Designing a minibinder against a DinB-like protein

The target was a DinB-like domain-containing protein from Planococcaceae: MNEEIMFRQWKTWRGMIIKLVDKMSEEEADQMPTPFRNSIRWNAGHLATGIDSFVSKSLGTEPFLPQRYKELFASGTSPQNWEGEVPSLEELKQVLRDQPDQIERVTAGKLDSKLLEPFLGMETLGEVLAFMISHDALHLGTMSAIRKTIKIQ

The starting binder was a 64-residue minibinder: SESYGDPDNPRSEVFQLRSQLRALLAAGDLSPELERKIRRFLDMKSPTEEDVDAIMEALKKHFS

Predicted structure:
């Protein structure tokens, strides 16, 4: 696999996600219209948190994102349970924008490294990164559906 | 220049793009036109670089 092409594709998906977020107000980003159980803000944070946590665990390094991101956006969390301040849309857009280059830098030359344990049948860091880009596409679709539903209501 | 990666090889760019497009479809609520273009791309045996460029432009336009 060409490492450069993979990260270029990832930036393309991130660009589309950021453009969607750019159309939202802070208030709209927290709406959870039926039948959705999360929000635009949660989906944006979830994308950033998932890959940051996975890569840092795989490399044995400190994550780039504050622990607060896991508290707000990890699997099993909900915007309904948030207390205290949450990242602004501007912060989230910047995190999403910077992340592909950050991850590329720390994974350079390591994509063929084996994981300590297979993840969903994947054995290397590169395979999981490629899978996580598909995860970006899924969440873009979810965010797009949420936004359309907000605009109807 | 025949095909843009092997569609059956999990490490190929085409295989990964197909996975990305399937994930997008599963989330739902795309325009019928975009859904039709994605499904057409997924049905291709050997998509070319031009086919990849066309579907990516359609995505960018839809989400612009």
């Amino acid at each position: 696999m060409n490492e450069e092409i993979m990260f270029r594709q990832w930036k393309t998906w991130r660009g589309m996600i950021i453009k969607l977020v750019d159309k939202m107000s802070e208030e709209e980003a927290d709406q959870m219209p039926t039948p959705f159980r999360n929000s635009i803000r949660w989906n944006a944070g979830h994308l950033a948190t998932g890959i940051d946590s996975f890569v840092s665990k795989s490399l044995g390094t400190e994550p780039f994102l504050p622990q607060r991101y896991k508290e707000l956006f990890a699997s099993g969390t909900s915007p309904q349970n948030w207390e205290g301040e949450v990242p602004s849309l501007e912060e989230l857009k910047q995190v999403l924008r910077d992340q592909p280059d950050q991850i590329e830098r720390v994974t350079a030359g390591k994509l063929d490294s084996k994981l300590l344990e297979p993840f969903l049948g994947m054995e290397t860091l590169g395979e999981v990164l490629a899978f996580m880009i598909s995860h970006d596409a899924l969440h873009l679709g979810t965010m797009s559906a949420i936004r359309k539903t907000i605009k109807i209501q | 220049s025949e095909s843009y990666g092997d569609p059956d090889n999990p490490r190929s760019e085409v295989f990964q793009l197909r996975s990305q497009l399937r994930a997008l479809l599963a989330a739902g609520d795309l325009s019928p036109e975009l859904e039709r273009k994605i499904r057409r791309f997924l049905d291709m045996k050997s998509p070319t670089e031009e086919d990849v460029d066309a579907i990516m432009e359609a995505l960018k336009k839809h989400f612009s």

All structures and outcomes here were computed, from predicted models assessed at the interface, and none was measured.

1. The first variant made the mutations Q16I and L24F in helix 1 of the starting design, our baseline. Gln16 had rested against the target's Met1, and Leu24 against its Trp13. Predicted binding was much weaker, and the binder could not be placed reliably. Isoleucine, being beta-branched, may have suited the helix poorly, but the two mutations' effects could not be separated.

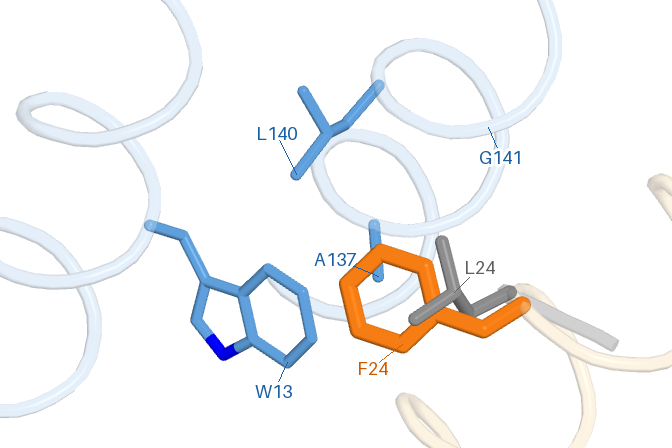
L24F overlaid on the baseline pose, with the old side chain gray, the new one orange, and target residues Trp13, Ala137, Leu140 and Gly141 blue. Dashes in these pictures mark polar contacts in a single prediction; the description keeps to bonds found in a majority of the models.

2. Q20Y and L24Y put two tyrosines into helix 1. Gln20 had hydrogen-bonded to the target's Trp13 and packed against Trp13, Ile133 and Ser134, while Leu24 met the same tryptophan. Predicted affinity fell sharply, with no dependable pose. Losing the hydrogen bond, or crowding two large rings together, may have been responsible.

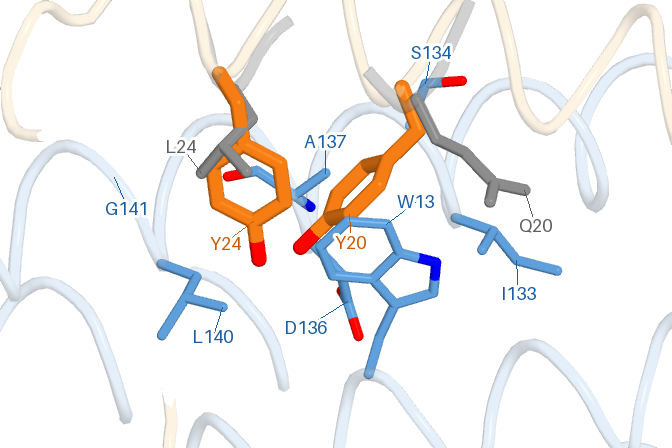
Q20Y and L24Y overlaid on the baseline pose, with target residues including Trp13, Ile133, Ser134 and Leu140.

3. R11L and D29F made two charged loop residues hydrophobic. Arg11 had touched the target's Met1 and formed a salt bridge with Asp112; Asp29 had touched the target's Ala145 and paired with Lys148. The mutations were predicted to impair binding. The pose was uncertain, but neither replacement could form a salt bridge, which was a plausible cost.

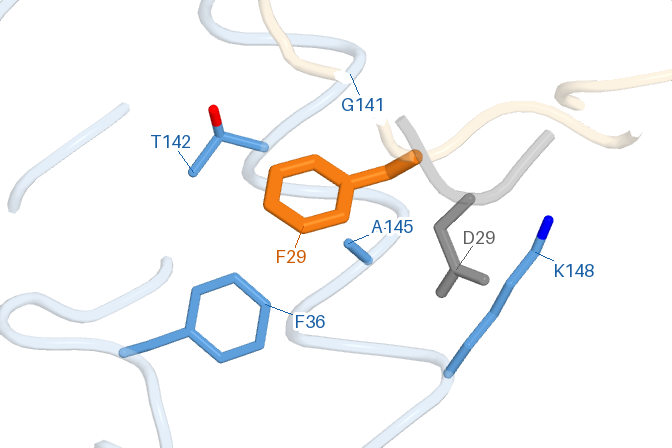
D29F with target residues Phe36, Gly141, Thr142, Ala145 and Lys148.

4. Next came R11F and L24V, replacing the arginine that met the target's Met1 and Asp112 and the leucine beside its Trp13. Predicted binding was weaker, and no clear arrangement emerged. Phenylalanine lacks arginine's charge, and the shorter valine may have reached the tryptophan less easily.

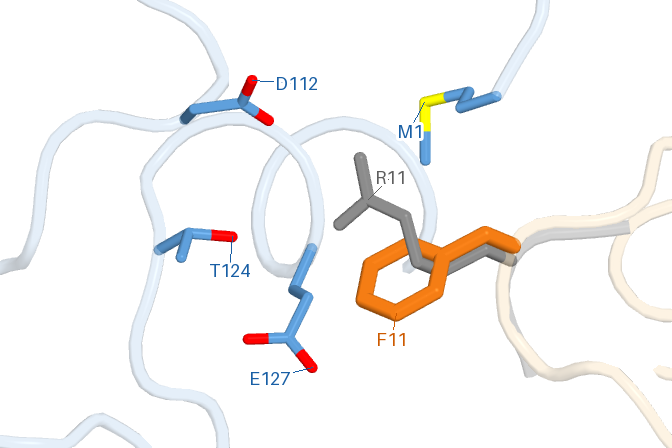
R11F with target residues Met1, Asp112, Thr124 and Glu127.

5. R11N changed that same arginine, alongside E50D in helix 3, where Glu50 had made no lasting contact with the target. Predicted affinity fell. Without a trustworthy pose the cause stayed open, although a short, neutral asparagine could not have reproduced the salt bridge.

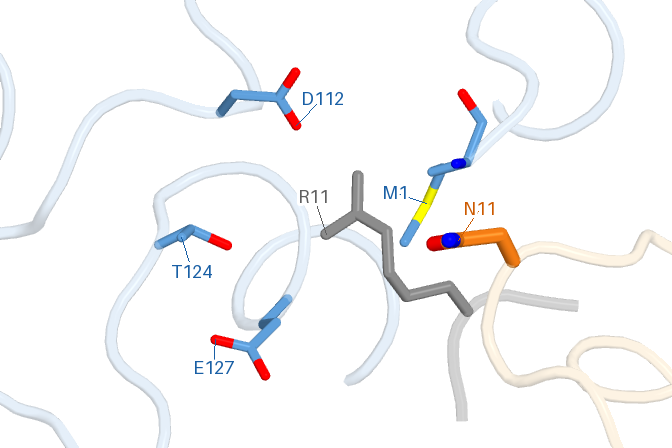
R11N with target residues Met1, Asp112, Thr124 and Glu127.

6. R11H was paired with K60M in helix 3, where Lys60 had only grazed the target's Thr12 and Met16. This pair was also predicted to impair binding, and it left the binder's placement unresolved. Histidine, mostly uncharged, was perhaps a poor partner for the target's Asp112, though Arg11 had never been changed alone.

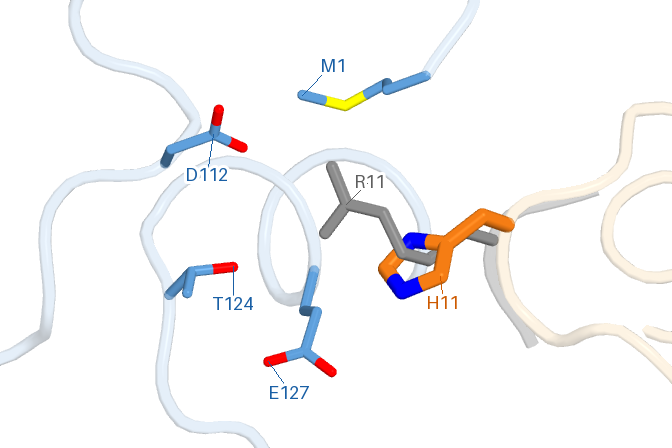
R11H with target residues Met1, Asp112, Thr124 and Glu127.

7. Q20A and F63Q altered both contacting helices. Gln20 had engaged the target's Trp13, Ile133 and Ser134, and Phe63, in helix 3, had lain against its Met16 and Leu140. Predicted binding was far weaker, with no reliable model of the complex. Removing a hydrogen bond and an aromatic contact together probably stripped support from two parts of the interface.

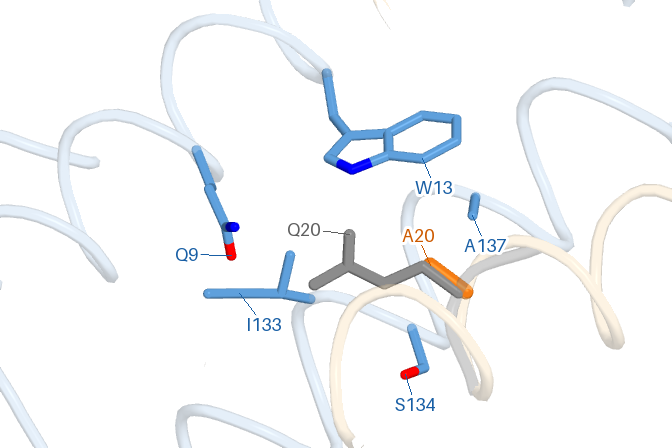
Q20A overlaid on the baseline pose, with target residues Gln9, Trp13, Ile133, Ser134 and Ala137.

8. L24F returned, now with S64D at the binder's C-terminus. Leu24 had packed against the target's Trp13, and Ser64 had made a backbone hydrogen bond to its Lys23. Predicted affinity rose, and this variant became the baseline. Phe24 kept Trp13 and also reached the target's Ala137, Leu140 and Gly141, apparently filling a nonpolar patch more fully. Asp64 kept the hydrogen bond and added a salt bridge to the target's Lys19. Either mutation could have supplied the gain. Elsewhere, the binder's Glu13 picked up the target's Arg8 and Gln9, and the binder's Leu21 met Trp13, while some contacts lapsed, including the Arg11 salt bridge.

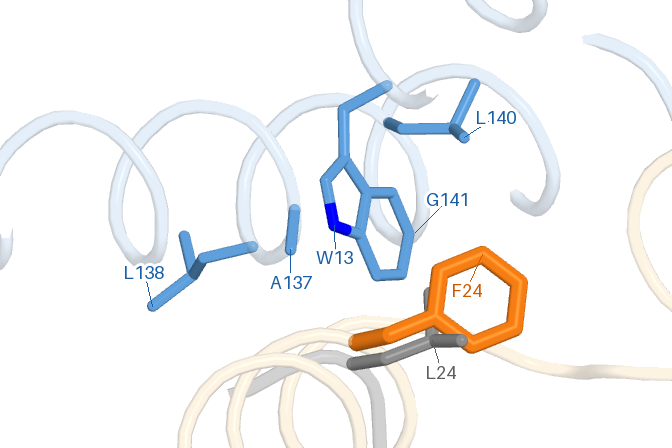
L24F with target residues Trp13, Ala137, Leu138, Leu140 and Gly141.

9. R11Y and D64Q were made on the new baseline. Arg11 now only brushed the target's Met1 and Asn2, whereas Asp64 held its Lys19 and Lys23. Predicted affinity fell steeply, and the pose became unreliable. Neutral glutamine would have given up the salt bridge to Lys19, although the tyrosine may also have contributed.

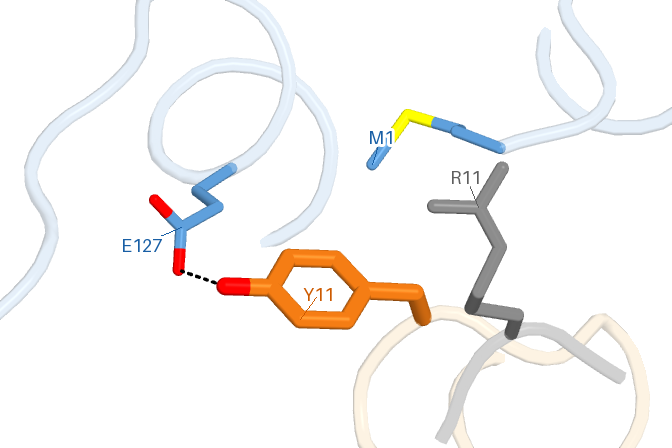
R11Y with target residues Met1 and Glu127.

10. L21V and F24L shrank two helix 1 residues that lay against the target's Trp13, with Phe24 also covering Ala137, Leu140 and Gly141. The result was weaker predicted binding. Val21 made no consistent contact, and Leu24 kept only Trp13. Contacts shifted elsewhere too, but thinner packing around the tryptophan was the likely cause.

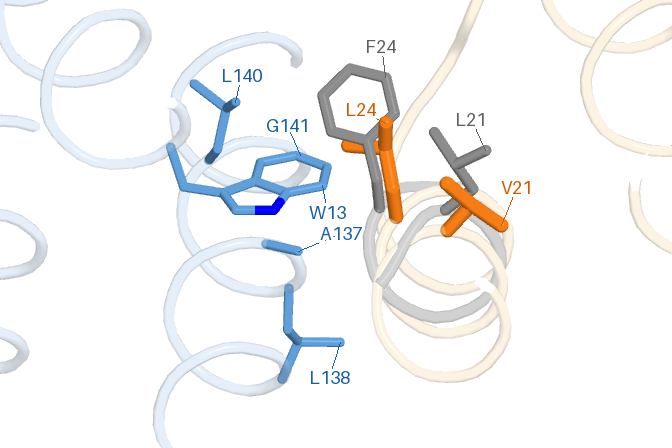
F24L and L21V with target residues Trp13, Ala137, Leu138, Leu140 and Gly141.

11. Q16H and A27Y introduced rings along helix 1, where Gln16 had touched the target's Met1 and Ala27 its Gly141. Together they were predicted to impair binding. His16 still met Met1, but Tyr27 lay against the target's Thr142 instead, and the binder's Glu13 lost its links to Arg8 and Gln9. A small residue opposite the glycine may have let the helices approach more closely.

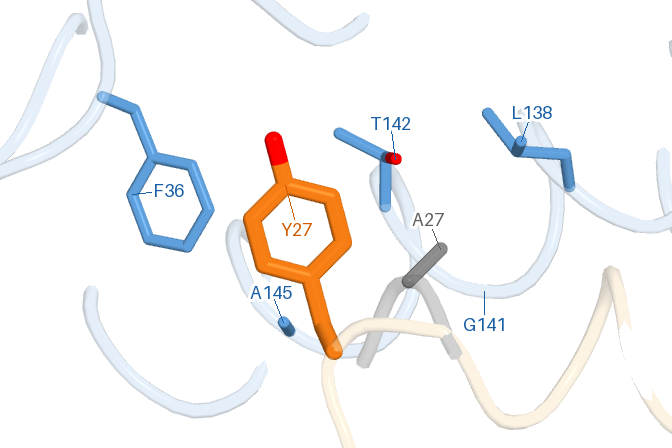
A27Y with target residues Phe36, Leu138, Gly141, Thr142 and Ala145.

12. E13D shortened one helix 1 side chain and F24W enlarged another. On the target, Glu13 had packed against Ile5, paired with Arg8 and made a backbone hydrogen bond to Gln9, while Phe24 had occupied the patch beside Trp13. Predicted binding was much weaker, and no convincing pose was found. Tryptophan may have been too bulky for the patch, or aspartate too short for glutamate's contacts.

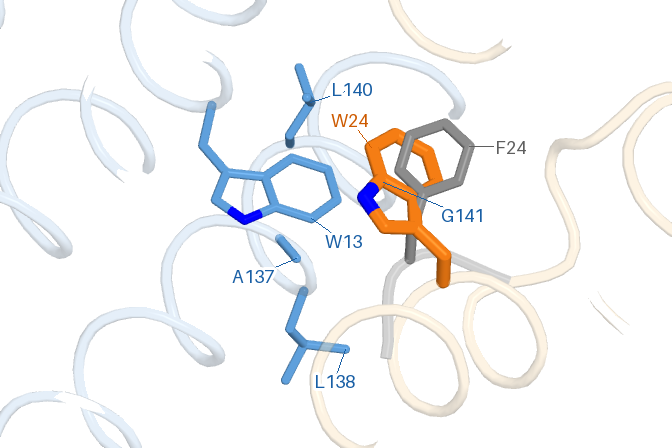
F24W with target residues Trp13, Ala137, Leu138, Leu140 and Gly141.

13. A23D in helix 1 came with G28V in the following loop. Ala23 had sat against the target's Ser134 and Leu138, and Gly28 had skimmed its Ala145. Predicted affinity fell a long way, leaving the binding geometry undetermined. A charge pressed against leucine could have been costly, and valine may have restricted a loop shape that glycine allowed.

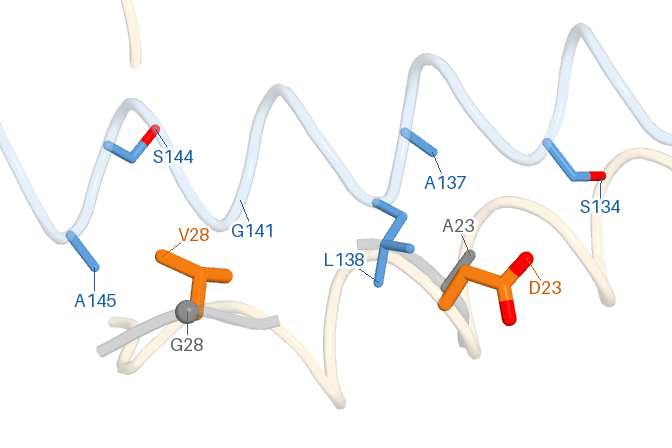
A23D and G28V with target residues including Ser134, Leu138, Gly141 and Ala145.

14. Q16L and D29E followed. Gln16 had contacted the target's Met1, and Asp29 had packed against its Lys148 and formed a salt bridge with it. Predicted binding was much stronger, so both mutations entered the baseline. Leu16 made only glancing contact with the target's Ile5, Gln9 and Ala130, and Glu29 lay against its Ala145 without the salt bridge. The binder's Gln20 gained packing against Gln9. Leucine favors helices more than isoleucine or histidine does, which may have helped, but the contacts did not explain so large a gain.

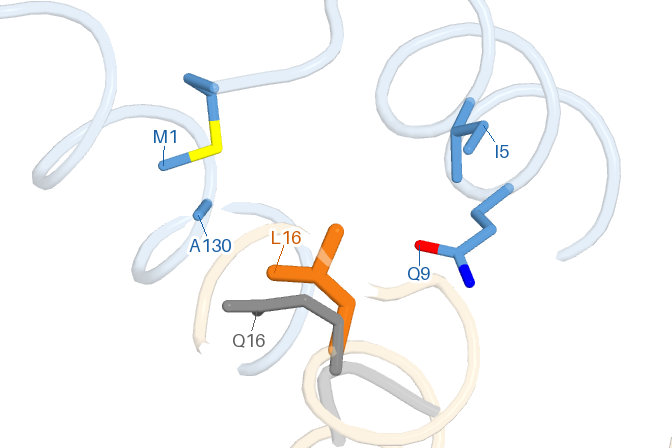
Q16L with target residues Met1, Ile5, Gln9 and Ala130.

15. S19Q was combined with F24L in helix 1. Ser19 had lightly touched the target's Ser134, and Phe24 had spanned its Trp13, Ala137, Leu140 and Gly141. Predicted affinity fell. Gln19 stayed as marginal as the serine, while Leu24 reached only Trp13 and Ala137, and the binder's Gln20, Leu21 and Phe63 each lost some packing. This again suggested that leucine underfilled the patch.

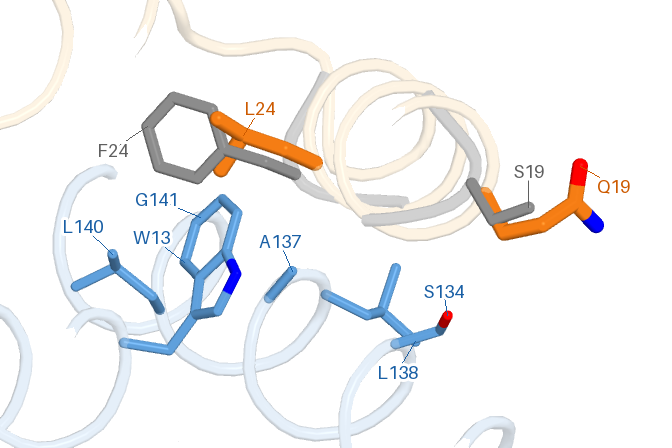
F24L and S19Q with target residues including Trp13, Ser134, Ala137, Leu140 and Gly141.

16. S19Q was then paired with F63Y. In helix 3, Phe63 had packed against the target's Met16, Leu20, Leu140 and Ser144, with a backbone hydrogen bond to Lys23; Ser19 had just reached its Ser134. These mutations were predicted to improve binding, and both were kept. Tyr63 preserved those contacts and added a hydrogen bond to Ser144, and the binder's Lys60 settled against the target's Thr12. Gln19 still only grazed Ser134, so the new hydroxyl was the likelier explanation, though it was not tested alone.

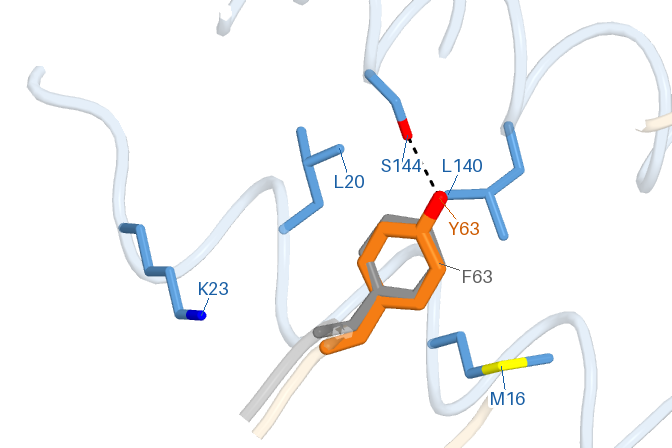
F63Y with target residues Met16, Leu20, Lys23, Leu140 and Ser144.

That variant was the best overall, carrying Q16L, S19Q, L24F, D29E, F63Y and S64D. Its interface was confidently modelled, and its predicted binding was far stronger than the starting design's.

Its sequence was: SESYGDPDNPRSEVFLLRQQLRAFLAAGELSPELERKIRRFLDMKSPTEEDVDAIMEALKKHYD

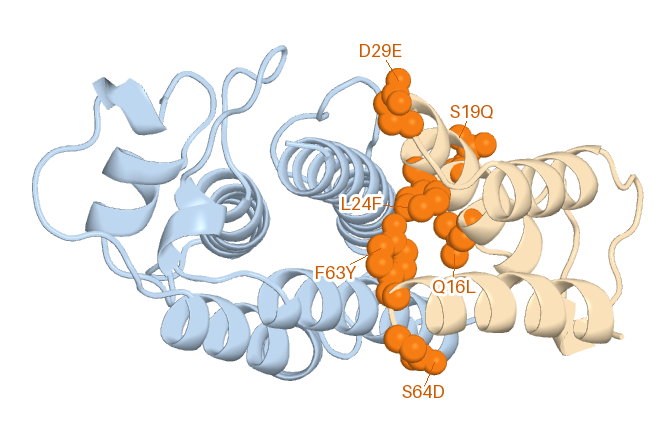
The final complex, with the target pale blue, the binder pale orange, and side chains that differ from the start as orange spheres.

So what did this target want? The predictions favored a binder whose helix 1 packed around the target's Trp13, with a hydrogen-bonding glutamine at position 20, leucine at 21, and phenylalanine at 24 extending to the target's Ala137, Leu140 and Gly141. Alanines at binder positions 23 and 27 fitted close to the target's Leu138 and Gly141. From helix 3, Met56, Leu59 and Lys60 covered the target's Thr12 and Met16, while Tyr63 combined aromatic packing with a hydrogen bond to its Ser144.

At the edges, the favored design had Asp64 paired with the target's Lys19, Arg11 with its Asp112, and Glu13 beside its Ile5 and Gln9. The binder's Leu16 and Glu29 were favored together, for unclear reasons.

The predictions argued against shrinking binder residues 21 and 24, putting tyrosine or tryptophan at 24, adding charge at 23 or bulk at 27, and giving up Gln20, the ring at 63 or the charges at 11 and 64. Because every variant carried two mutations, each of these single-position preferences remained an inference.